A helical surface that sets exposed aromatic rings beside charged and polar groups poses a double problem: a binder must cover the rings while finding partners for the polar atoms it shields from water. The site considered here, on the Clp protease adaptor ClpS from Flavobacteriales, was of this kind, and the binder was a nanobody. All structures and effects on binding were computed by a model, not measured.

Target sequence: MSMNPEIDVLEEVLTVEETVDKKDLIVFNDDVNSFDHVINSLIKVCKHKPIQAEQCTFIVHYKGKCQVKRGDYEQLEPMCVALHDRGISAEIQ

Starting nanobody: DVQLQASGGGSVQAGGSLRLSCVASQNLTSTAVMGWYRQVPGSQRERVALIFKGFTVYAGSVEGRFTISRDNAKNSIYLQMNNLKPEDSAVYYCRASDDRYYWGQGTQVTVSS

Predicted starting complex, target first:
């Protein structure tokens, strides 16, 4: 436990900043991937329940993109890579 | 637990029409995705049409010929199948996606030349 007040305040500020610095994993529409392929990929990669994956896939199809997960960069990066490996357009924003 | 009852299958000649119906045993959430799949022996089930809050998607082979619709008051979905072709012959299954997948028992559609 630190007895230095300035170090304790700095650690508190850094902790607050980290807890509010969440990112979004976004999937984008493309003409290559089938509806079913996108659904199955969201279930397997992002751990969506079936209805969530189907809803997001409809939104991707009709609105061009959908947020499929929110979290820290370290959580989202392997998901984003896995979606890319499946040929799905995705970004962390 | 949701049970789905599909009906309306039968035999028609090519160019004919059929209307399938599917009734759910209880109300699904307004965000449930419902639809129709079909299967010929020896193949996997394939998506025919899905509906979500009035938005629809169709397999390319049926687009322009089939129309899915939903009546929330009757807890039902329908598939109007026009200009039927022999390749549309299959067992048609109603499916709902809520907390998990629910499948109906299937109804046979046979289209003869």
């Amino acid at each position: 436990m630190s007895m230095n007040p300035e170090i304790d305040v700095l650690e508190e500020v850094l902790t607050v900043e980290e807890t509010v610095d969440k990112k979004d994993l976004i999937v984008f529409n493309d003409d290559v991937n089938s509806f079913d392929h996108v659904i199955n990929s969201l279930i397997k990669v992002c751990k969506h329940k079936p209805i969530q994956a189907e809803q997001c896939t409809f939104i991707v199809h009709y609105k061009g993109k959908c947020q499929v997960k929110r979290g820290d960069y370290e959580q989202l990066e392997p998901m984003c890579v896995a979606l890319h490996d499946r040929g799905i357009s995705a970004e962390i924003q | 637990d949701v049970q789905l009852q599909a009906s309306g299958g039968g035999s028609v000649q090519a160019g004919g029409s059929l209307r399938l119906s599917c009734v759910a045993s209880q109300n699904l959430t307004s965000t449930a995705v419902m639809g129709w799949y079909r299967q010929v022996p020896g193949s996997q089930r394939e998506r025919v049409a899905l509906i979500f809050k009035g938005f629809t998607v169709y397999a390319g082979s049926v687009e322009g010929r089939f129309t899915i619709s939903r009546d929330n008051a009757k807890n039902s979905i329908y598939l109007q199948m026009n200009n039927l072709k022999p390749e549309d012959s299959a067992v048609y299954y109603c499916r709902a996606s809520d907390d998990r997948y629910y499948w109906g028992q299937g109804t046979q559609v046979t289209v003869s030349s």

Residues were numbered sequentially along each chain, without an antibody scheme. Initially, the nanobody's CDR2 loop covered target Phe35, Phe58 and Tyr62, CDR1 and CDR3 met around target Glu54, and framework Arg47 paired with target Asp36. Each round was built on and compared with the reference, the best design up to that point.

## Round 1: Phe55Leu

The CDR2 swap Phe55Leu was predicted to be harmless but brought no gain, and was not kept. Leucine lay against target Phe58 and Tyr62 as phenylalanine had, suggesting that this contact did not require a ring.

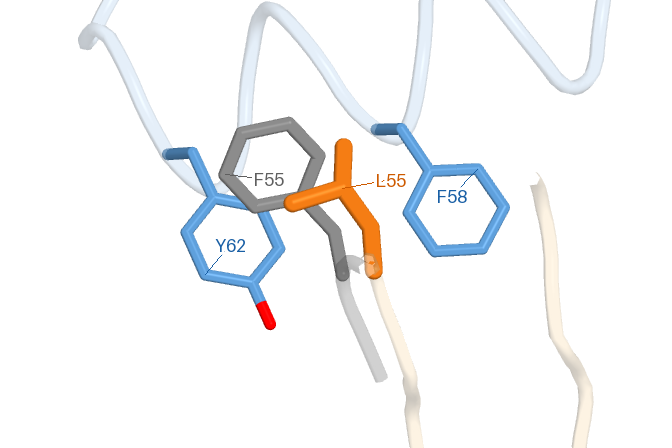
Phe55Leu is shown with the old side chain in gray, the new one in orange, and target Phe58 and Tyr62 in blue. Here and below, any dashes link polar atoms that lie close in one sampled model; the description keeps to bonds found in a majority of the models.

## Round 2: Thr56Ser and Ser97Arg

With Thr56Ser in CDR2 and Ser97Arg in CDR3, the modelled interface deteriorated sharply. The reference had hydrogen bonds from the Thr56 backbone to target Tyr62 and from Ser97 to target Glu54, but the variant could not be placed reliably. Arginine may have been too bulky, although the swaps were not separated.

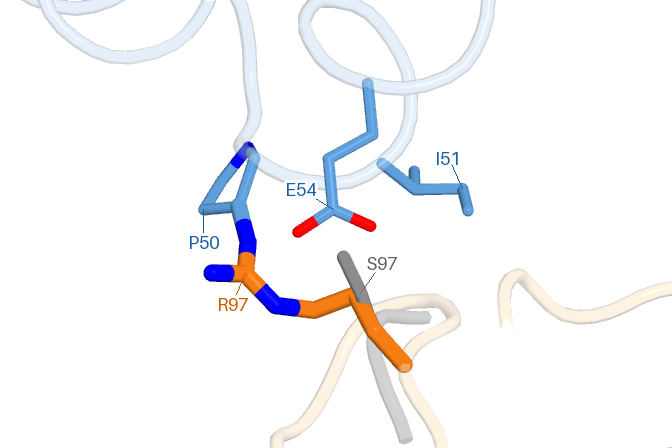
Ser97Arg is shown with target Pro50, Ile51 and Glu54.

## Round 3: Val33His

Val33His, in CDR1, was inferior by the score. Valine had rested against target Glu54 and Phe58, and histidine left the binding geometry uncertain. A larger, more polar side chain probably fitted this space poorly.

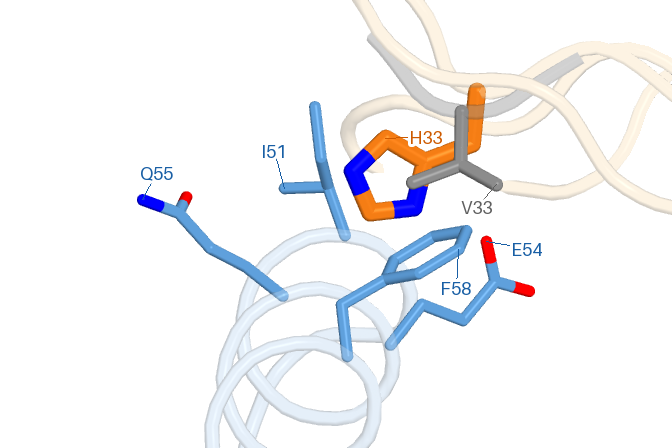
Val33His appears among target Ile51, Glu54, Gln55 and Phe58.

## Round 4: Leu50Val and Thr56Leu

The CDR2 pair Leu50Val and Thr56Leu made the nanobody far less likely to bind, by the model, and no dependable arrangement emerged. Shortening Leu50 may have withdrawn it from target Phe35 and Phe58, or leucine at 56 may have disturbed the backbone bond to target Tyr62.

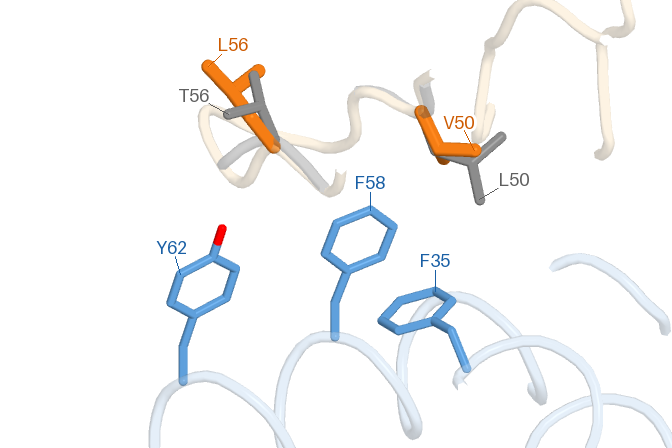
Leu50Val and Thr56Leu are overlaid on the reference pose, with target Phe35, Phe58 and Tyr62.

## Round 5: Ser97Asp and Arg100Tyr

Together, Ser97Asp and Arg100Tyr in CDR3 were predicted to be very harmful, and the complex was poorly defined. Arg100 had only grazed target Pro50, whereas Ser97 had hydrogen-bonded to target Glu54. Repulsion between that glutamate and the new aspartate was a plausible but unisolated cause.

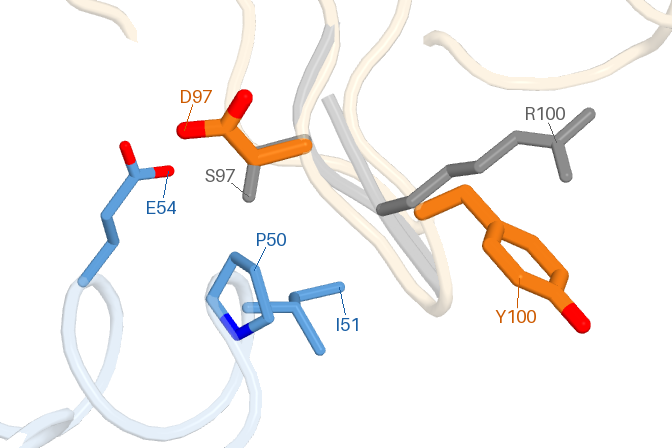
Ser97Asp and Arg100Tyr are overlaid on the reference pose, with target Pro50, Ile51 and Glu54.

## Round 6: Thr31Ile

Thr31Ile in CDR1 left the score about level and was not adopted. A backbone hydrogen bond to target Gln55 dwindled to a faint contact, and nanobody Arg47 no longer lay against target Phe35. Neither interaction therefore seemed essential.

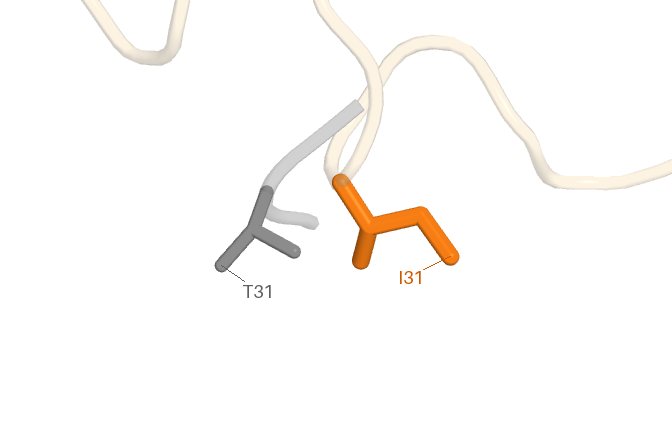
Thr31Ile is shown with the earlier nanobody overlaid on the new pose and no target residue near enough to draw.

## Round 7: Tyr101Gly

The CDR3 swap Tyr101Gly was far inferior by the score. Tyrosine had leaned on target Pro50, and without it the model found no trustworthy placement. Aromatic rings pair well with proline, and glycine presumably removed that surface while also loosening the loop.

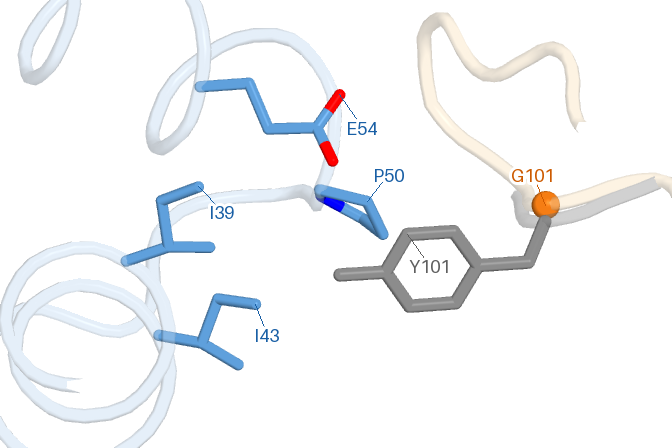
Tyr101Gly is overlaid on the reference pose, with target Ile39, Ile43, Pro50 and Glu54.

## Round 8: Phe52Asn and Asp99Ile

Combining Phe52Asn in CDR2 with Asp99Ile in CDR3 caused the modelled interface to deteriorate greatly. Phe52 had covered target Gln55 and Phe58, while Asp99 had scarcely reached target Pro50. The variant's position was too uncertain to distinguish lost packing from an altered CDR3 loop.

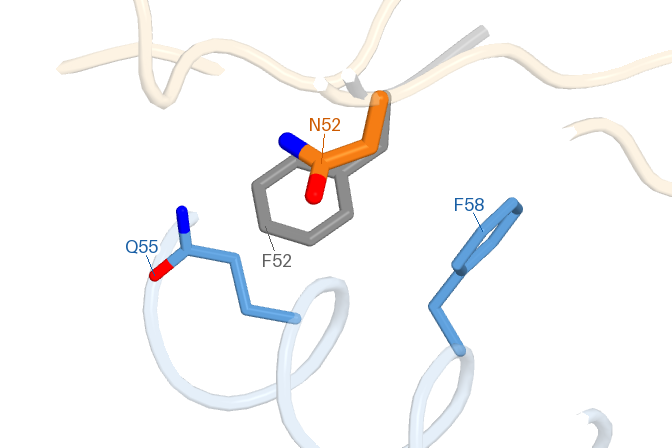
Phe52Asn is shown beside target Gln55 and Phe58.

## Round 9: Ala32Val and Phe55Arg

Ala32Val in CDR1 and Phe55Arg in CDR2 were jointly predicted to be neutral, so the reference stood. Residue 32 still brushed target Ile51. Arginine maintained contact with target Phe58 and Tyr62, as its flat cationic group can with rings, but approached the like charge of target Lys63. Nanobody Arg47 lost contact with target Phe35.

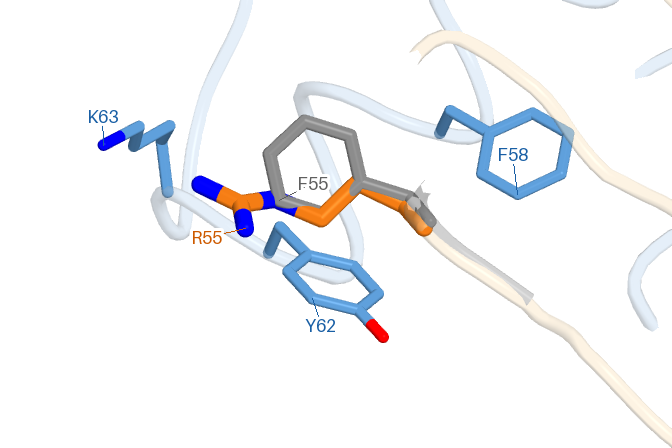
Phe55Arg appears with target Phe58, Tyr62 and Lys63.

## Round 10: Leu50Glu

By the model, the CDR2 variant Leu50Glu was about as likely to bind as the reference, which was retained. Glutamate still met target Phe58 but sat near the negative target Glu54, and both it and nanobody Arg47 lacked the former packing with target Phe35. The contacts did not explain this tolerance.

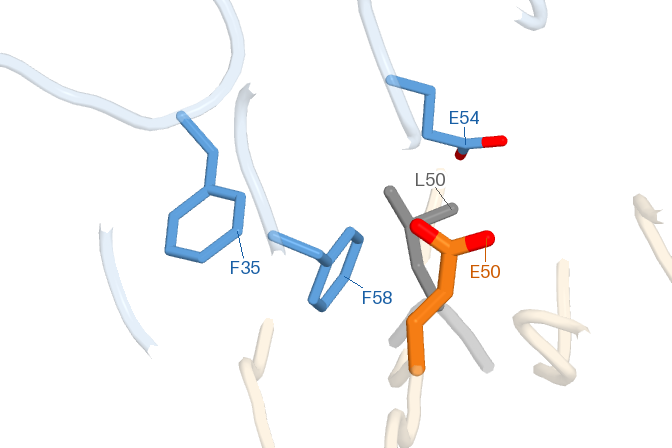
Leu50Glu is shown with target Phe35, Glu54 and Phe58.

## Round 11: Val57Phe and Arg95His

Val57Phe in CDR2 with Arg95His in CDR3 was markedly inferior by the score and gave no credible complex. Histidine, shorter and mostly uncharged, would struggle to replace the arginine's salt bridge to target Glu54. Phenylalanine may also have crowded target Phe35 and Phe58, where valine had fitted.

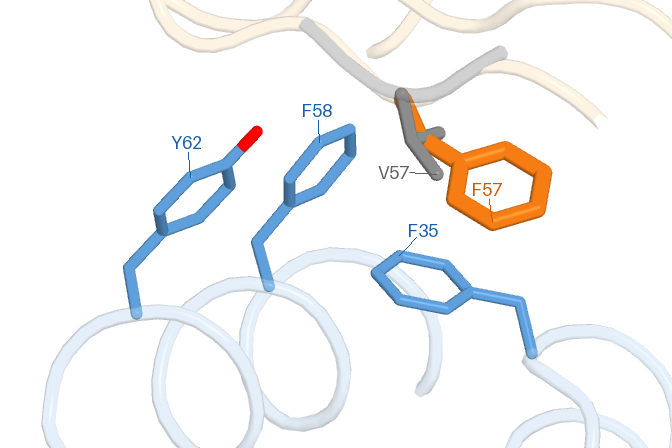
Val57Phe appears with target Phe35, Phe58 and Tyr62.

## Round 12: Val57Ile

Val57Ile in CDR2 made no appreciable difference to the score and was set aside. Isoleucine kept contact with target Phe35 and Phe58 and reached target His61, while nanobody Arg47 gained contact with target Ile39 and a hydrogen bond to target Asn40. Additional contacts thus did not guarantee a predicted benefit.

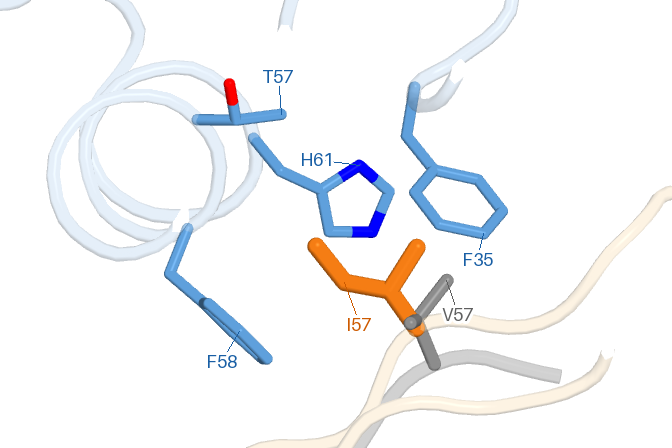
Val57Ile is shown among target Phe35, Thr57, Phe58 and His61.

## Round 13: Asp98Leu

With Asp98Leu in CDR3, the modelled interface improved, and the variant became the reference. Aspartate had only skimmed target Ile51, whereas leucine formed a hydrogen bond with it, backbone to backbone. Nanobody Tyr101 also gained a hydrogen bond to target Glu54, although Thr31 lost its bond to target Gln55 and Arg47 its contact with target Phe35. Removing a charge beside a nonpolar residue may have let the loop settle closer.

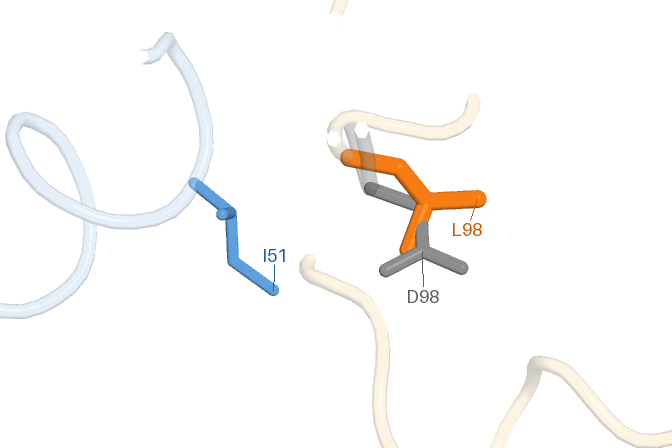
Asp98Leu is shown beside target Ile51.

## Round 14: Thr29Val and Arg95Lys

Thr29Val in CDR1 with Arg95Lys in CDR3 was superior by the score, and both were carried forward. Neither residue at 29 made lasting contact with the target. Lysine preserved the salt bridge to target Glu54, while nanobody Tyr101 lost its hydrogen bond there. The more compact cation may have fitted better, but the contacts showed no clear cause.

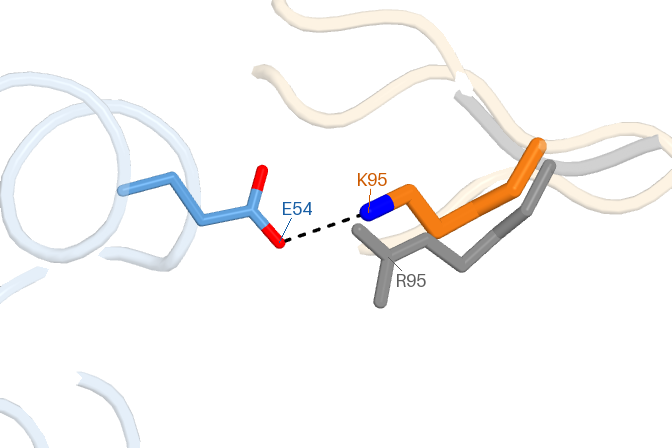
Arg95Lys is shown with target Glu54.

## Round 15: Asp99Ser and Arg100His

The CDR3 swaps Asp99Ser and Arg100His were predicted to be strongly harmful. Both positions stayed peripheral: residue 99 brushed target Lys49 and Pro50, and now Ile51, while residue 100 still grazed target Pro50. These contacts left the loss unexplained, though removing two charges could have changed the loop's preferred shape.

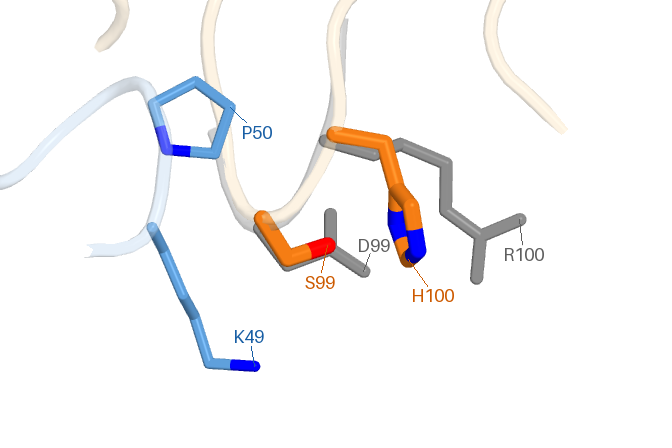
Asp99Ser and Arg100His appear with target Lys49 and Pro50.

## Round 16: Val57Tyr

Val57Tyr in CDR2 made binding less likely, by the model. Tyrosine met target Phe35 and Phe58 just as valine had. Since isoleucine had been tolerated, the position appeared to suit a branched aliphatic side chain better than a large ring.

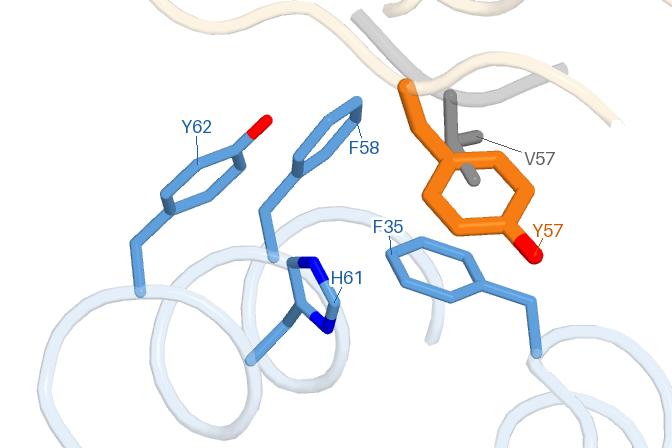
Val57Tyr is shown among target Phe35, Phe58, His61 and Tyr62.

## Round 17: Lys53Gly and Lys95Arg

After Lys53Gly in CDR2 and the reversion Lys95Arg in CDR3, the modelled interface deteriorated substantially. Residue 53 had no persistent target contact in either form, and the salt bridge from 95 to target Glu54 survived. However, nanobody Arg47 and Ser97 lost their packing against target Asp36 and Pro50, respectively. A more flexible CDR2, the return of arginine, or both may have been responsible.

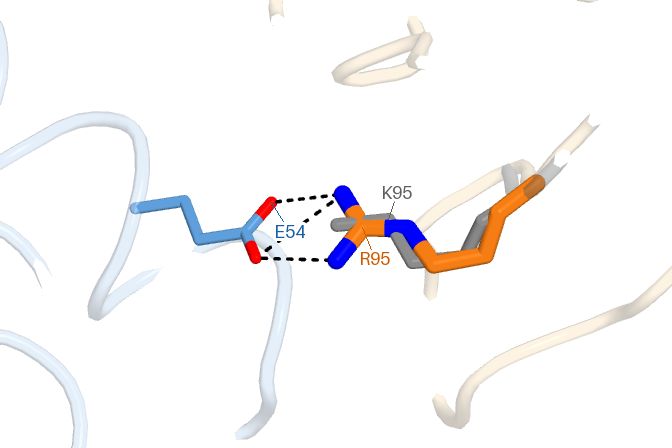
Lys95Arg appears beside target Glu54.

## Round 18: Phe52Asn and Arg100Gln

Phe52Asn in CDR2 and Arg100Gln in CDR3 were together predicted to be helpful, and both entered the reference. Asparagine stayed against target Phe58 and replaced the ring's packing against target Gln55 with a hydrogen bond, a natural pairing of amides. Nanobody Val33 also gained contact with target Gln55, while residue 100 remained at the fringe of target Pro50. Neither swap was isolated, but the result suggested that the loss in round 8 had depended on Asp99Ile or on the earlier background.

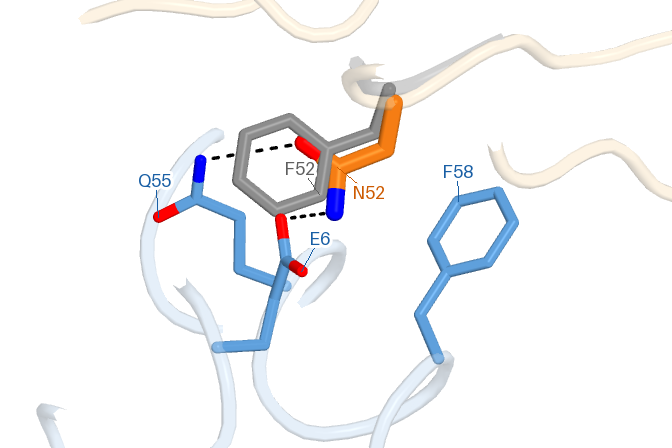
Phe52Asn is shown with target Glu6, Gln55 and Phe58, with the earlier nanobody overlaid on the new pose.

## Round 19: Phe55Trp and Leu98Ile

A variant carrying Phe55Trp in CDR2 and Leu98Ile in CDR3 was much less likely to bind, by the model, and could not be positioned with confidence. Tryptophan may have been too broad for the site beside target Phe58 and Tyr62. Alternatively, isoleucine's branching near the backbone may have disrupted the hydrogen bond to target Ile51.

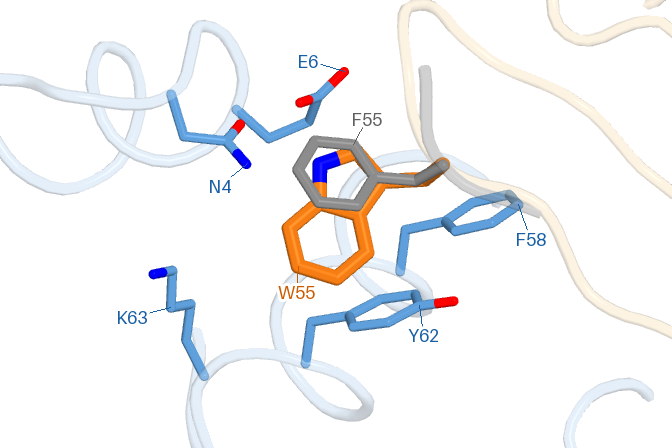
Phe55Trp is overlaid on the reference pose, with target Asn4, Glu6, Phe58, Tyr62 and Lys63.

## The resulting design

The round 18 reference was the best overall, carrying Thr29Val, Phe52Asn, Arg95Lys, Asp98Leu and Arg100Gln. It was far superior to the start by the score, and its interface was predicted with confidence.

Final nanobody: DVQLQASGGGSVQAGGSLRLSCVASQNLVSTAVMGWYRQVPGSQRERVALINKGFTVYAGSVEGRFTISRDNAKNSIYLQMNNLKPEDSAVYYCKASLDQYYWGQGTQVTVSS

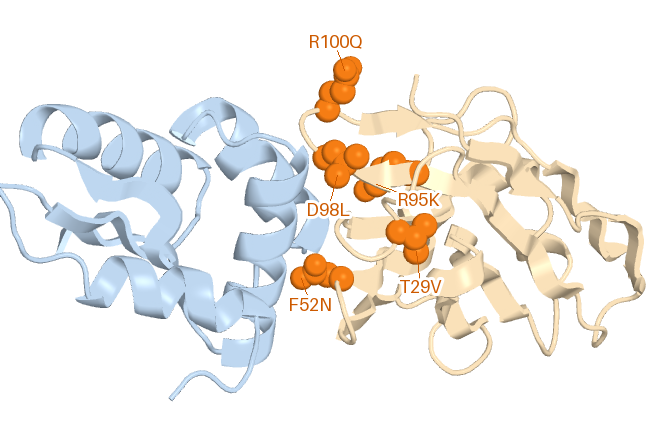
The final complex is shown with the target in pale blue, the nanobody in pale orange, and side chains that differ from the start as orange spheres.

Over target Phe35, Phe58 and Tyr62, the predictions favored moderately sized nonpolar cover from nanobody Leu50, Phe55 and Val57, with a backbone hydrogen bond from Thr56. Position 55 also accepted leucine or arginine, 57 isoleucine, and 50 even glutamate. Around target Glu54 and Gln55, they favored a cation at nanobody position 95, small hydrogen-bonding residues at 97 and 52, and compact valine at 33. At the edges, nanobody Tyr101 supplied a ring for target Ile43 and Pro50, Leu98 a backbone bond to target Ile51, and Arg47 a positive charge for target Asp36.

Single swaps in the nanobody argued against histidine at 33, tyrosine at 57 and glycine at 101, and for leucine over aspartate at 98. Paired swaps counselled, less certainly, against charge at 97, loss of the cation at 95, and replacement of Thr56 or Asp99, even though the latter hardly met the target.